# Designing a minibinder for a Bacillota acyl-CoA thioesterase

The surface covered by this binder ran from a helix of the thioesterase across an exposed β-strand to the C-terminal helix. It offered a mixture of hydrophobic side chains, open backbone and charged groups. The target was an acyl-CoA thioesterase from Bacillota, and the binder was a 76-residue miniprotein. All structures and binding outcomes described here were computed, not measured.

Target sequence: MIMTKRWQDSYTEQVQILMPEHINGANRLFGGRLLSWIDVVAAVTARRHSGYDVTTACVDHLQFLGPAHMNDTVLLTGRITWTGRTSMEVRVDTYTETRGVRKHVNRAYLVMVAIDENETPVKVPSLLIETEEDKAEWEAAEKRKEERNRKRAEG

Starting binder: REYFFFFYAFRFPRRKYPDIDWPLFFRYLYRLIDELQDRGFHLERIDEDYVTFDSGREILKYTIRELDAMAREAAR

The predicted pose of the binder on its target:
């Protein structure tokens, strides 16, 4: 069993072309569609890190930063930012490309939990912290975790 | 795809709320996300207990049970 992994080991990209069924009457990507793509990218990233099936426990900070138009290329990227014992935070960035110009339009954080065939949580590899950026991402993720716990308690 | 999304998201809430028609719930939730987006709300958070939307001026926070009731009412 691998005990520690780098975020690069599980990094995931997904590419889509925006089709008419993805776009609402105001020339915007449907939020539910984007959420489903984000969930898939996060799940694959978490499967690659853990080596197990996964489930989504939380989707957080889903911000829509800009418009998306039909025939745009949409790129989603997923990377692990933090790990607990059985859980992982995945950051999913969404970009659009129009005529070669890439624009960042969304960033979301998902908490994924590794599970066995009985849907019981299982231990995941630790995340290797190699760079100052890795450390900053880890520390920011810990603050997001604290914030999630506070918001849940405030009910 | 609804099955694919349903498979990854909310496995734990599904066990907590086995009586909820989850395909109906998610179809309604996706519609609600889109409708609230037109009113300036963004999906702020989904977890096992709540779905939260934020417009910068107003926060709408729904329990899973509230959304289930809304989804069932909308399906009538």
């Amino acid at each position: 069993m691998i005990m520690t992994k780098r975020w690069q080991d599980s990094y995931t990209e997904q590419v889509q072309i925006l089709m008419p069924e993805h776009i609402n009457g105001a020339n915007r990507l449907f939020g539910g569609r984007l959420l489903s793509w984000i969930d898939v990218v996060a799940a694959v990233t978490a499967r690659r890190h853990s080596g197990y099936d996964v489930t989504t426990a939380c989707v957080d900070h889903l911000q829509f930063l800009g418009p998306a138009h039909m025939n745009d290329t949409v790129l989603l990227t997923g990377r692990i930012t933090w790990t607990g014992r059985t859980s992982m935070e995945v950051r999913v960035d969404t970009y659009t490309e129009t005529r070669g110009v890439r624009k960042h339009v969304n960033r979301a954080y998902l908490v994924m939990v590794a599970i066995d065939e009985n849907e019981t949580p299982v231990k995941v590899p630790s995340l290797l912290i190699e760079t100052e950026e890795d450390k900053a991402e880890w520390e920011a993720a810990e603050k997001r975790k604290e914030e999630r716990n506070r918001k849940r308690a405030e009910g | 795809r609804e099955y694919f999304f349903f498979f990854y998201a909310f496995r734990f809430p599904r066990r907590k709320y086995p009586d909820i028609d989850w395909p109906l719930f998610f179809r309604y939730l996706y519609r609600l996300i889109d409708e609230l987006q037109d009113r300036g709300f963004h999906l702020e958070r989904i977890d096992e207990d709540y779905v939260t939307f934020d417009s910068g001026r107003e926060i709408l926070k729904y329990t899973i049970r509230e959304l289930d009731a809304m989804a069932r009412e909308a399906a009538r």

In the starting model, the binder's aromatic N-terminal loop lay over target residues L35 to R47 and reached T55 and T56. Its first helix met target F30, G31 and G32, while its first strand paired with the target backbone at V59 and H61. A script chose the edits, applying each set to the best design so far.

## Trial 1: Y8W and Y50L

Y8W with Y50L against the starting design was a predicted tie. Binder Y8 had rested against target A43, R47 and V54 and hydrogen-bonded to R47, whereas tryptophan only grazed D39, D53 and T56. Leucine at binder position 50 gave up the tyrosine's packing and hydrogen bond with target G155. These losses do not explain the even outcome. Neither edit was kept.

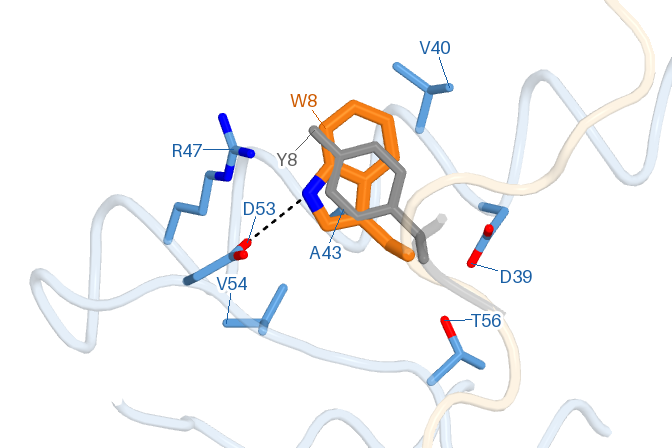
Y8W beside target D39, A43, R47 and T56, with the old side chain in gray, the new one in orange and target residues in blue. In every panel, a dashed line is a polar contact in that particular model; the text follows the consensus of the predictions, so the two can differ.

## Trial 2: F7P, A9F, H42F and K61R

F7P, A9F, H42F and K61R probably left the binder holding the target more tightly, according to the model. Binder A9 had offered only a backbone hydrogen bond to target D39, but phenylalanine settled against T56 and V59. Binder F42 lay against target F64, where histidine had merely brushed L62. Binder P7 and R61 made little or no contact, although the neighbouring F6 now met target L35 and D39. Added hydrophobic burial is a plausible explanation, but the credit cannot be divided. All four edits were carried forward.

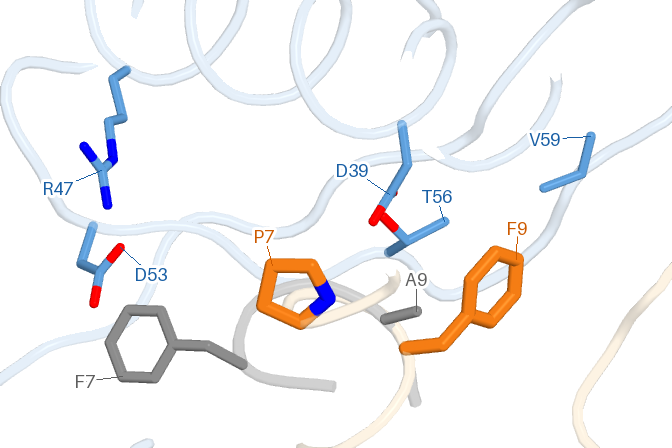
A9F and F7P near target D39, T56 and V59.

## Trial 3: F5T, F12H, I33W and D38Q

Once F5T, F12H, I33W and D38Q were made, the predicted interaction was undermined. Binder H12 lost the phenylalanine's packing against target T55, V113 and I115. Neutral Q38 gave up the salt bridge to target R28, though binder D34 took it over, and position 5 stayed peripheral. Binder W33 reached beyond target G31 to L62 and L65, but binder F42 came away from target F64, so the larger ring may have displaced its neighbours. The set was dropped.

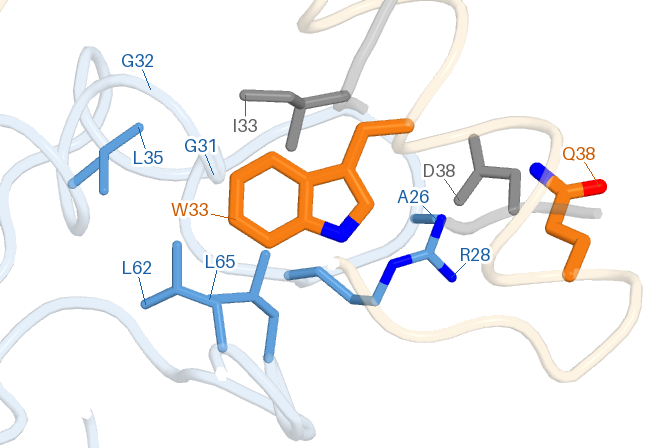
I33W and D38Q with target R28, G31, L62 and L65.

## Trial 4: F12G and Q37M

Relative to the best design so far, F12G and Q37M strengthened the predicted association. Binder Q37 had only skimmed target R28 and F64, whereas methionine lay along L62 and Q63, a good setting for a flexible, nonpolar side chain. Binder F9 gained target L35, and binder F42 moved from F64 to H61 and Q63. Glycine at binder position 12 surrendered the packing against target T55, V113 and I115, so that contact was apparently dispensable in this combination. Both edits were carried forward.

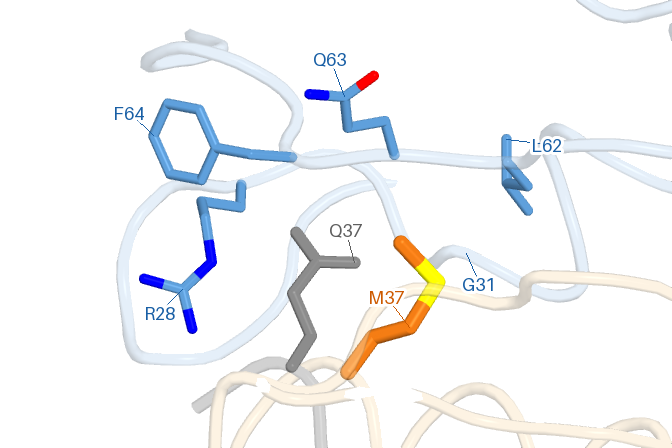
Q37M among target R28, L62, Q63 and F64.

## Trial 5: F6L and E44D

The variant with F6L and E44D was expected to bind far more weakly than the best design so far. Binder L6 still met target L35 but no longer covered S36. Binder D44 retained the backbone hydrogen bond with target H61 and the salt bridge to K151. Elsewhere, binder Y30, M37 and F42 lost their packing against target R33, L62 and H61, respectively. The modest local changes hardly explained so large a drop, though the distant losses suggested a looser fit. Neither edit was kept.

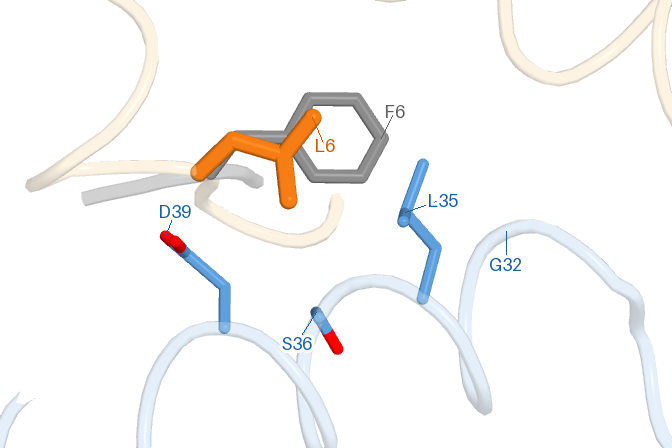
F6L next to target L35 and S36.

## Trial 6: Y30F and E44D

Y30F with E44D against the best design so far gave the predicted advantage to the existing design. Without its hydroxyl, binder residue 30 stayed against target G32 but lost both packing and hydrogen bonding with R33. Binder D44 again preserved the glutamate's contacts, while binder F6 left target L35 and S36. The missing hydrogen bond may have mattered, but E44D could not be excluded as a cause. Both were discarded.

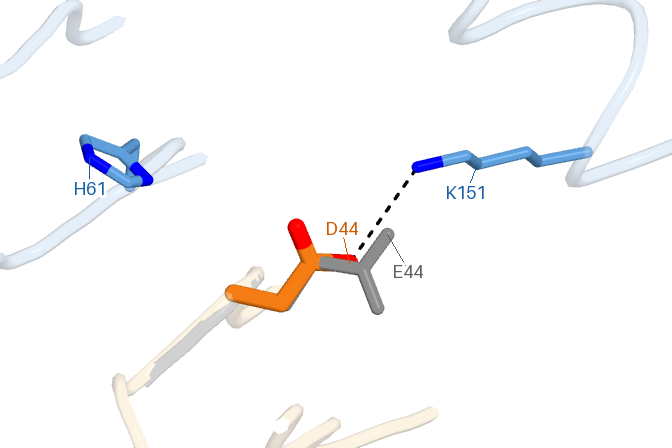
E44D with target H61 and K151.

## Trial 7: F6N, I33H, L43F and R45V

F6N, I33H, L43F and R45V probably left the binder gripping the target far less tightly, and the prediction could not place it reliably. Binder F6 had covered target L35 and S36, I33 had rested on G31 and G32, L43 had met L62, and R45 had formed a salt bridge with D60. The set made two hydrophobic positions polar and removed that charge pair, but without a dependable structure I could not apportion the damage. None was kept.

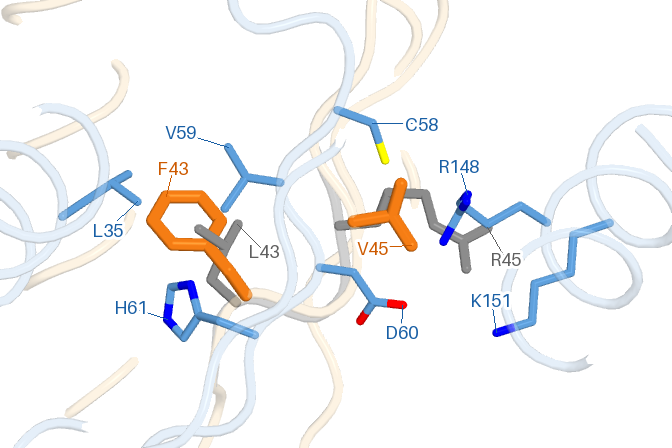
R45V and L43F near target C58, V59, D60 and H61.

## Trial 8: P7V, Y8R, L43Q and R45N

With P7V, Y8R, L43Q and R45N in place, the predicted interaction was severely undermined. Binder Y8 had by then been lying across target D39, V40 and A43. Arginine lost that packing and, despite a salt bridge to target D53, brought positive charge close to R47. Binder V7 made no lasting contact, Q43 lost the backbone pairing with target L62, and N45 lost the salt bridge to D60. Loop and strand both seemed to have loosened, and the edits were dropped.

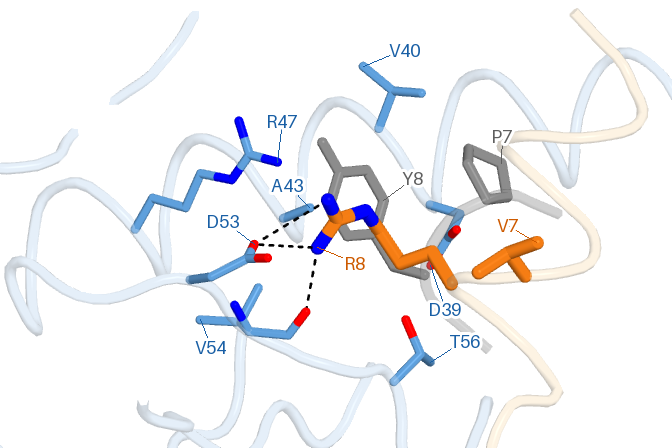
Y8R and P7V near target D39, A43, R47 and D53.

## Trial 9: Y8F and E44I

Compared with the best design so far, Y8F and E44I weakened the modelled association. Binder F8 kept much of the ring's packing but could not hydrogen-bond to target R47. Binder I44 lost the salt bridge to target K151 and exchanged its backbone partner, H61, for L62. Binder F42 now paired with target F64, suggesting that the strand had shifted register, and binder M37 lost target L62. The new hydrophobic contacts of I44 with target L62 and F64 apparently did not compensate. Neither edit was kept.

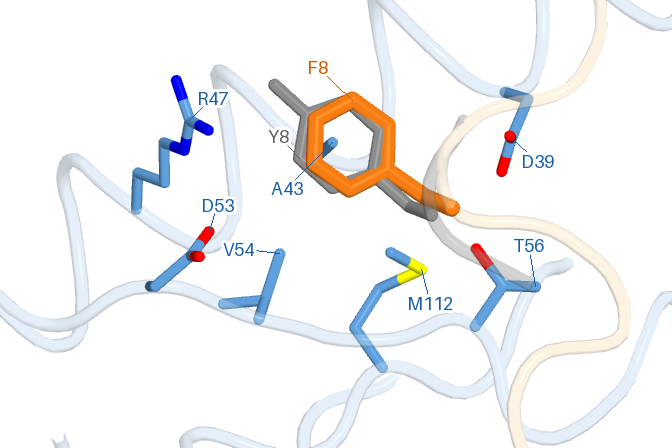
Y8F beside target D39, A43, R47 and T56.

## Trial 10: D34L, D38E, F42W and I46A

The variant carrying D34L, D38E, F42W and I46A was predicted to bind much more weakly. Binder D34 had hydrogen-bonded to the backbone of target G31 and G32, at the start of a helix, where a carboxylate suits the exposed amides. Leucine could not do this. Binder E38 lost the salt bridge to target R28 despite keeping its charge. Binder W42 and A46 retained the contacts of their predecessors, so the lost polar anchors were the more visible suspects. The set was discarded.

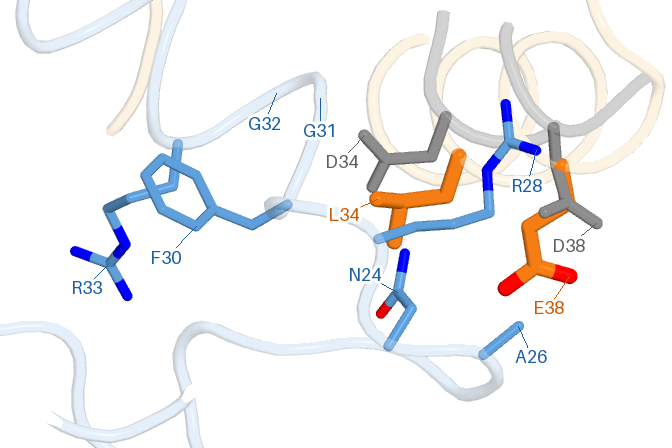
D34L and D38E near target R28, F30, G31 and G32.

## Trial 11: F5N, I33R, D49E and R61M

F5N, I33R, D49E and R61M against the best design so far gave the existing design a large predicted advantage. Binder I33 had fitted against target G31 and G32, but arginine made only glancing contacts there. Binder N5 gained a backbone hydrogen bond to target S36, E49 kept the salt bridge to R152, and M61 stayed clear of the target. Binder F9 lost its packing against target L35, D39 and V59, suggesting a disturbance well beyond the edited sites. None was carried forward.

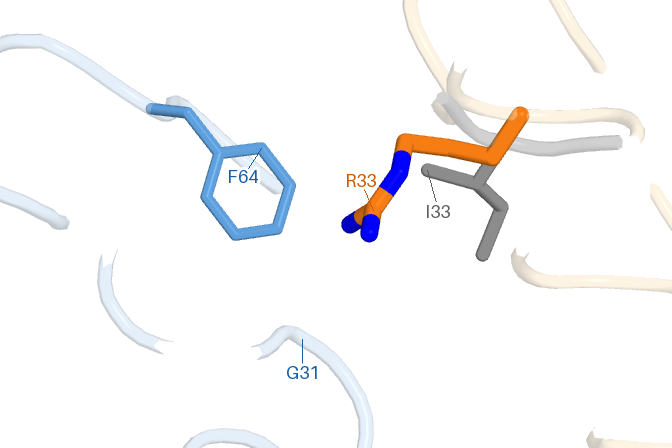
I33R with target G31 and F64, shown with the old binder laid onto the new pose.

## Trial 12: E44D and Y50H

E44D and Y50H probably loosened the binder's hold, as modelled. Binder D44 kept its backbone bond to target H61, but this time the shorter side chain missed K151. Binder H50 only grazed target G155 and lost the tyrosine's hydrogen bond. Since that bond had also disappeared in the tie of trial 1, the aspartate looked the likelier culprit, although the designs differed elsewhere. Both edits were dropped.

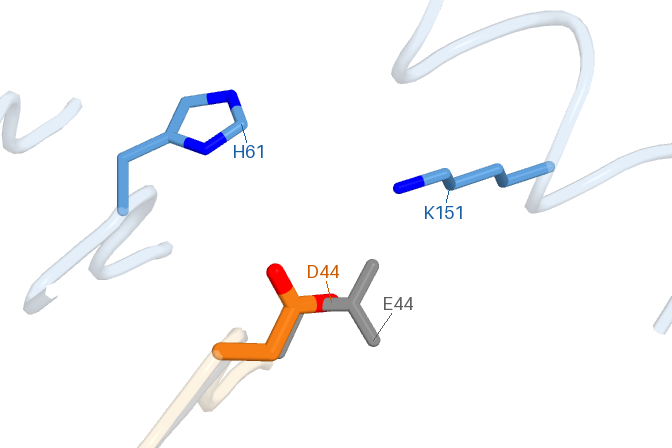
E44D alongside target H61 and K151.

## Trial 13: F6I, F9L, I46V and Y50M

Once F6I, F9L, I46V and Y50M were introduced, the computed interaction was greatly weakened. Binder F9 had spanned target L35, D39, T56 and V59, of which leucine reached only V59. Binder I6 kept only target L35, V46 lost the backbone pairing with V59, and M50 left G155. All the replacements were hydrophobic, so size and shape appeared to matter as well as greasiness. The set was not kept.

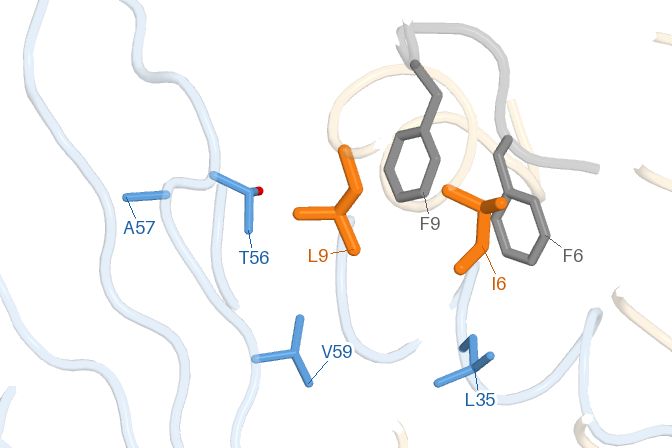
F9L and F6I near target L35, T56 and V59, with the old binder laid onto the new pose.

## Trial 14: F9R, P13Q, Y30K and I46L

Relative to the best design so far, F9R, P13Q, Y30K and I46L sharply weakened the predicted association. Binder R9 retained only target T56, abandoning the hydrophobic L35 and V59. Binder K30 still met target G32 but replaced a hydrogen bond to R33 with a nearby like charge. Binder L46 kept its backbone pairing, and position 13 remained away from the target. Lost burial and charge repulsion were both plausible causes, and the edits were discarded.

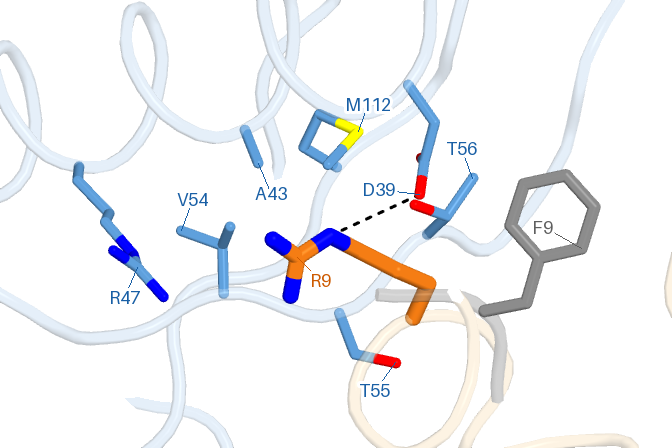
F9R near target D39, R47, T55 and T56.

## Trial 15: D34N, M37L, R45F and R61N

The variant with D34N, M37L, R45F and R61N was expected to bind far more weakly, and no trustworthy arrangement of the complex emerged. The edits neutralized binder D34 beside target G31 and G32, branched the side chain that had lain along L62 and Q63, and removed the charge facing D60. Binder R61 had been marginal. Like trials 7 and 8, this large loss involved binder R45, though never in isolation. None of the edits was kept.

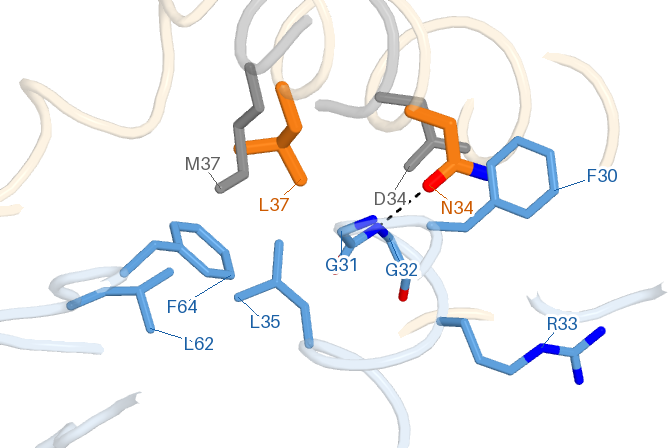
D34N and M37L near target F30, G31, G32 and L62.

## Trial 16: E44D and I46L

E44D with I46L against the best design so far came out in favor of the existing design in the prediction. Binder D44 kept its contacts with target H61 and K151, and L46 kept its backbone bond with V59, so the edited sites did not explain the result. Farther away, binder F9 lost its packing against target L35 and D39, and binder Y30 lost that against R33. Both edits were dropped.

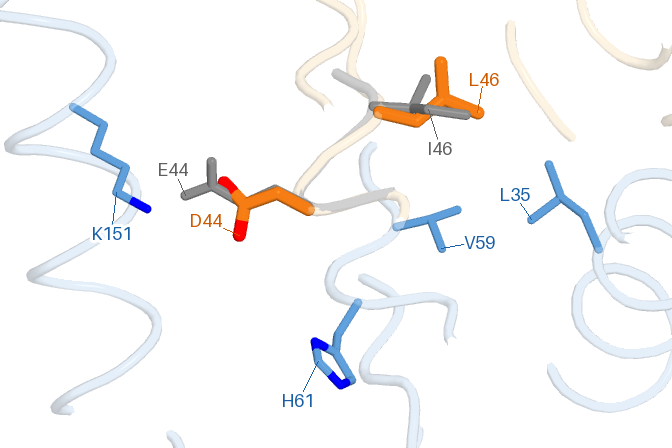
E44D and I46L with target V59, H61 and K151.

## Trial 17: Y30F and Y50H

Y30F and Y50H probably left the binder less tightly attached, according to the prediction. Binder F30 again lost target R33, while H50 stayed against target G155 without hydrogen-bonding to it. Binding was predicted to fall here with E44 intact, so at least one of these tyrosine replacements appeared to carry a cost of its own. Neither was kept.

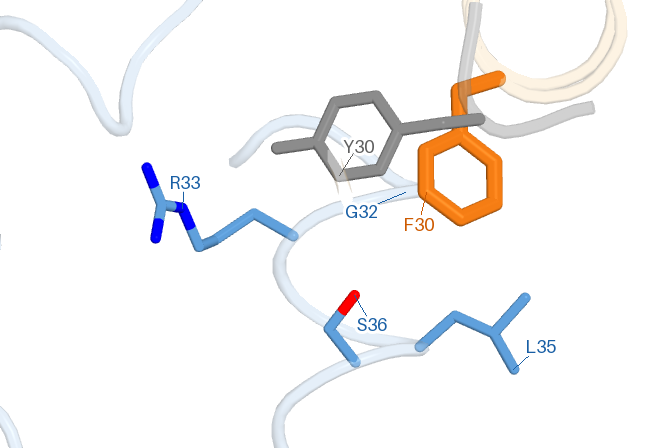
Y30F beside target G32 and R33.

## Trial 18: P7R, F9Y, M37I and D49N

After P7R, F9Y, M37I and D49N, the predicted interaction was badly undermined. Binder R7 put positive charge near target R47. Binder Y9 retained only target T56, perhaps because its hydroxyl fitted poorly into the largely nonpolar site. Binder I37 moved from target L62 and Q63 to F64, and neutral N49 lost the salt bridge to R152. With so many changes, no single edit could be blamed, and all were discarded.

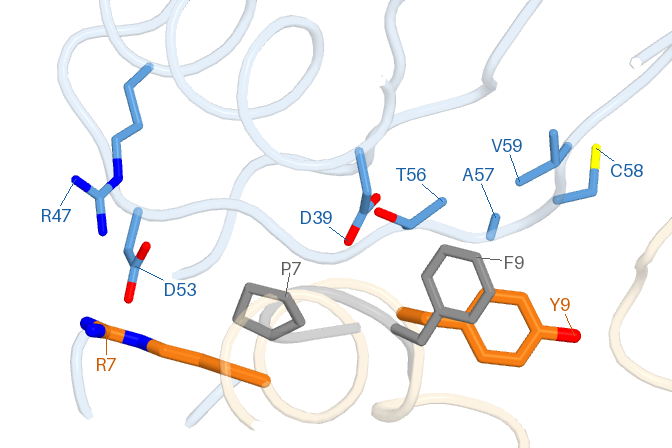
F9Y and P7R near target D39, R47, T56 and V59.

## The resulting design

The best design overall came from trial 4 and carried F7P, A9F, F12G, Q37M, H42F and K61R. It was predicted to bind far better than the starting design, with a confidently modelled interface.

Final binder: REYFFFPYFFRGPRRKYPDIDWPLFFRYLYRLIDELMDRGFFLERIDEDYVTFDSGREILRYTIRELDAMAREAAR

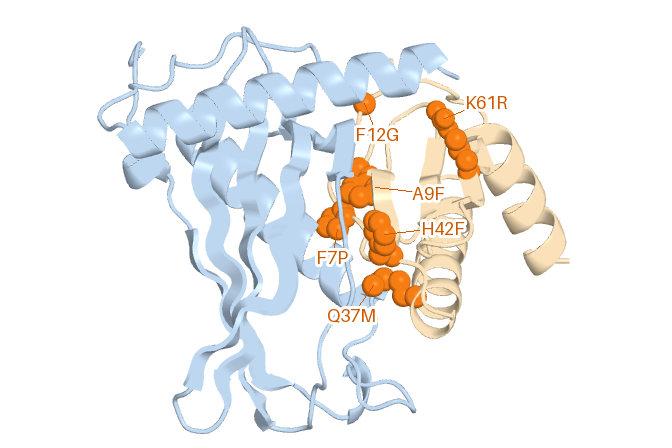
The whole final complex, with the target in pale blue, the binder in pale orange and the side chains that differ from the start as orange spheres.

## What this target wants from a binder

Because edits always came in groups, the preferences at individual positions remain inferences. In the binder's N-terminal loop, the predictions favored aromatic rings: F6 over target L35 and S36, Y8 across D39 to A43 with a hydrogen bond to R47, and F9 between L35, T56 and V59. Phenylalanine looked best at position 9, where leucine, arginine and tyrosine all covered less of the site. Position 12 could do without a side chain.

Along the binder's first helix, they favored Y30 beside target R33, a compact hydrophobic I33 against G31 and G32, and D34 facing the backbone of those glycines. Flexible M37 suited target L62 and Q63, and D38 supplied a charge partner for R28.

Along the binder's first strand, they favored F42 against target H61 and Q63, with L43, E44 and I46 pairing with the target backbone. Salt bridges ran from binder E44, R45 and D49 to target K151, D60 and R152, respectively.

The predictions argued against new positive charge near target R33 or R47, against trading the loop's interface rings for aliphatic or polar side chains, and against replacing binder D34 or R45. Even conservative edits called for caution, since every variant containing E44D was predicted to bind more weakly, often with its local contacts intact.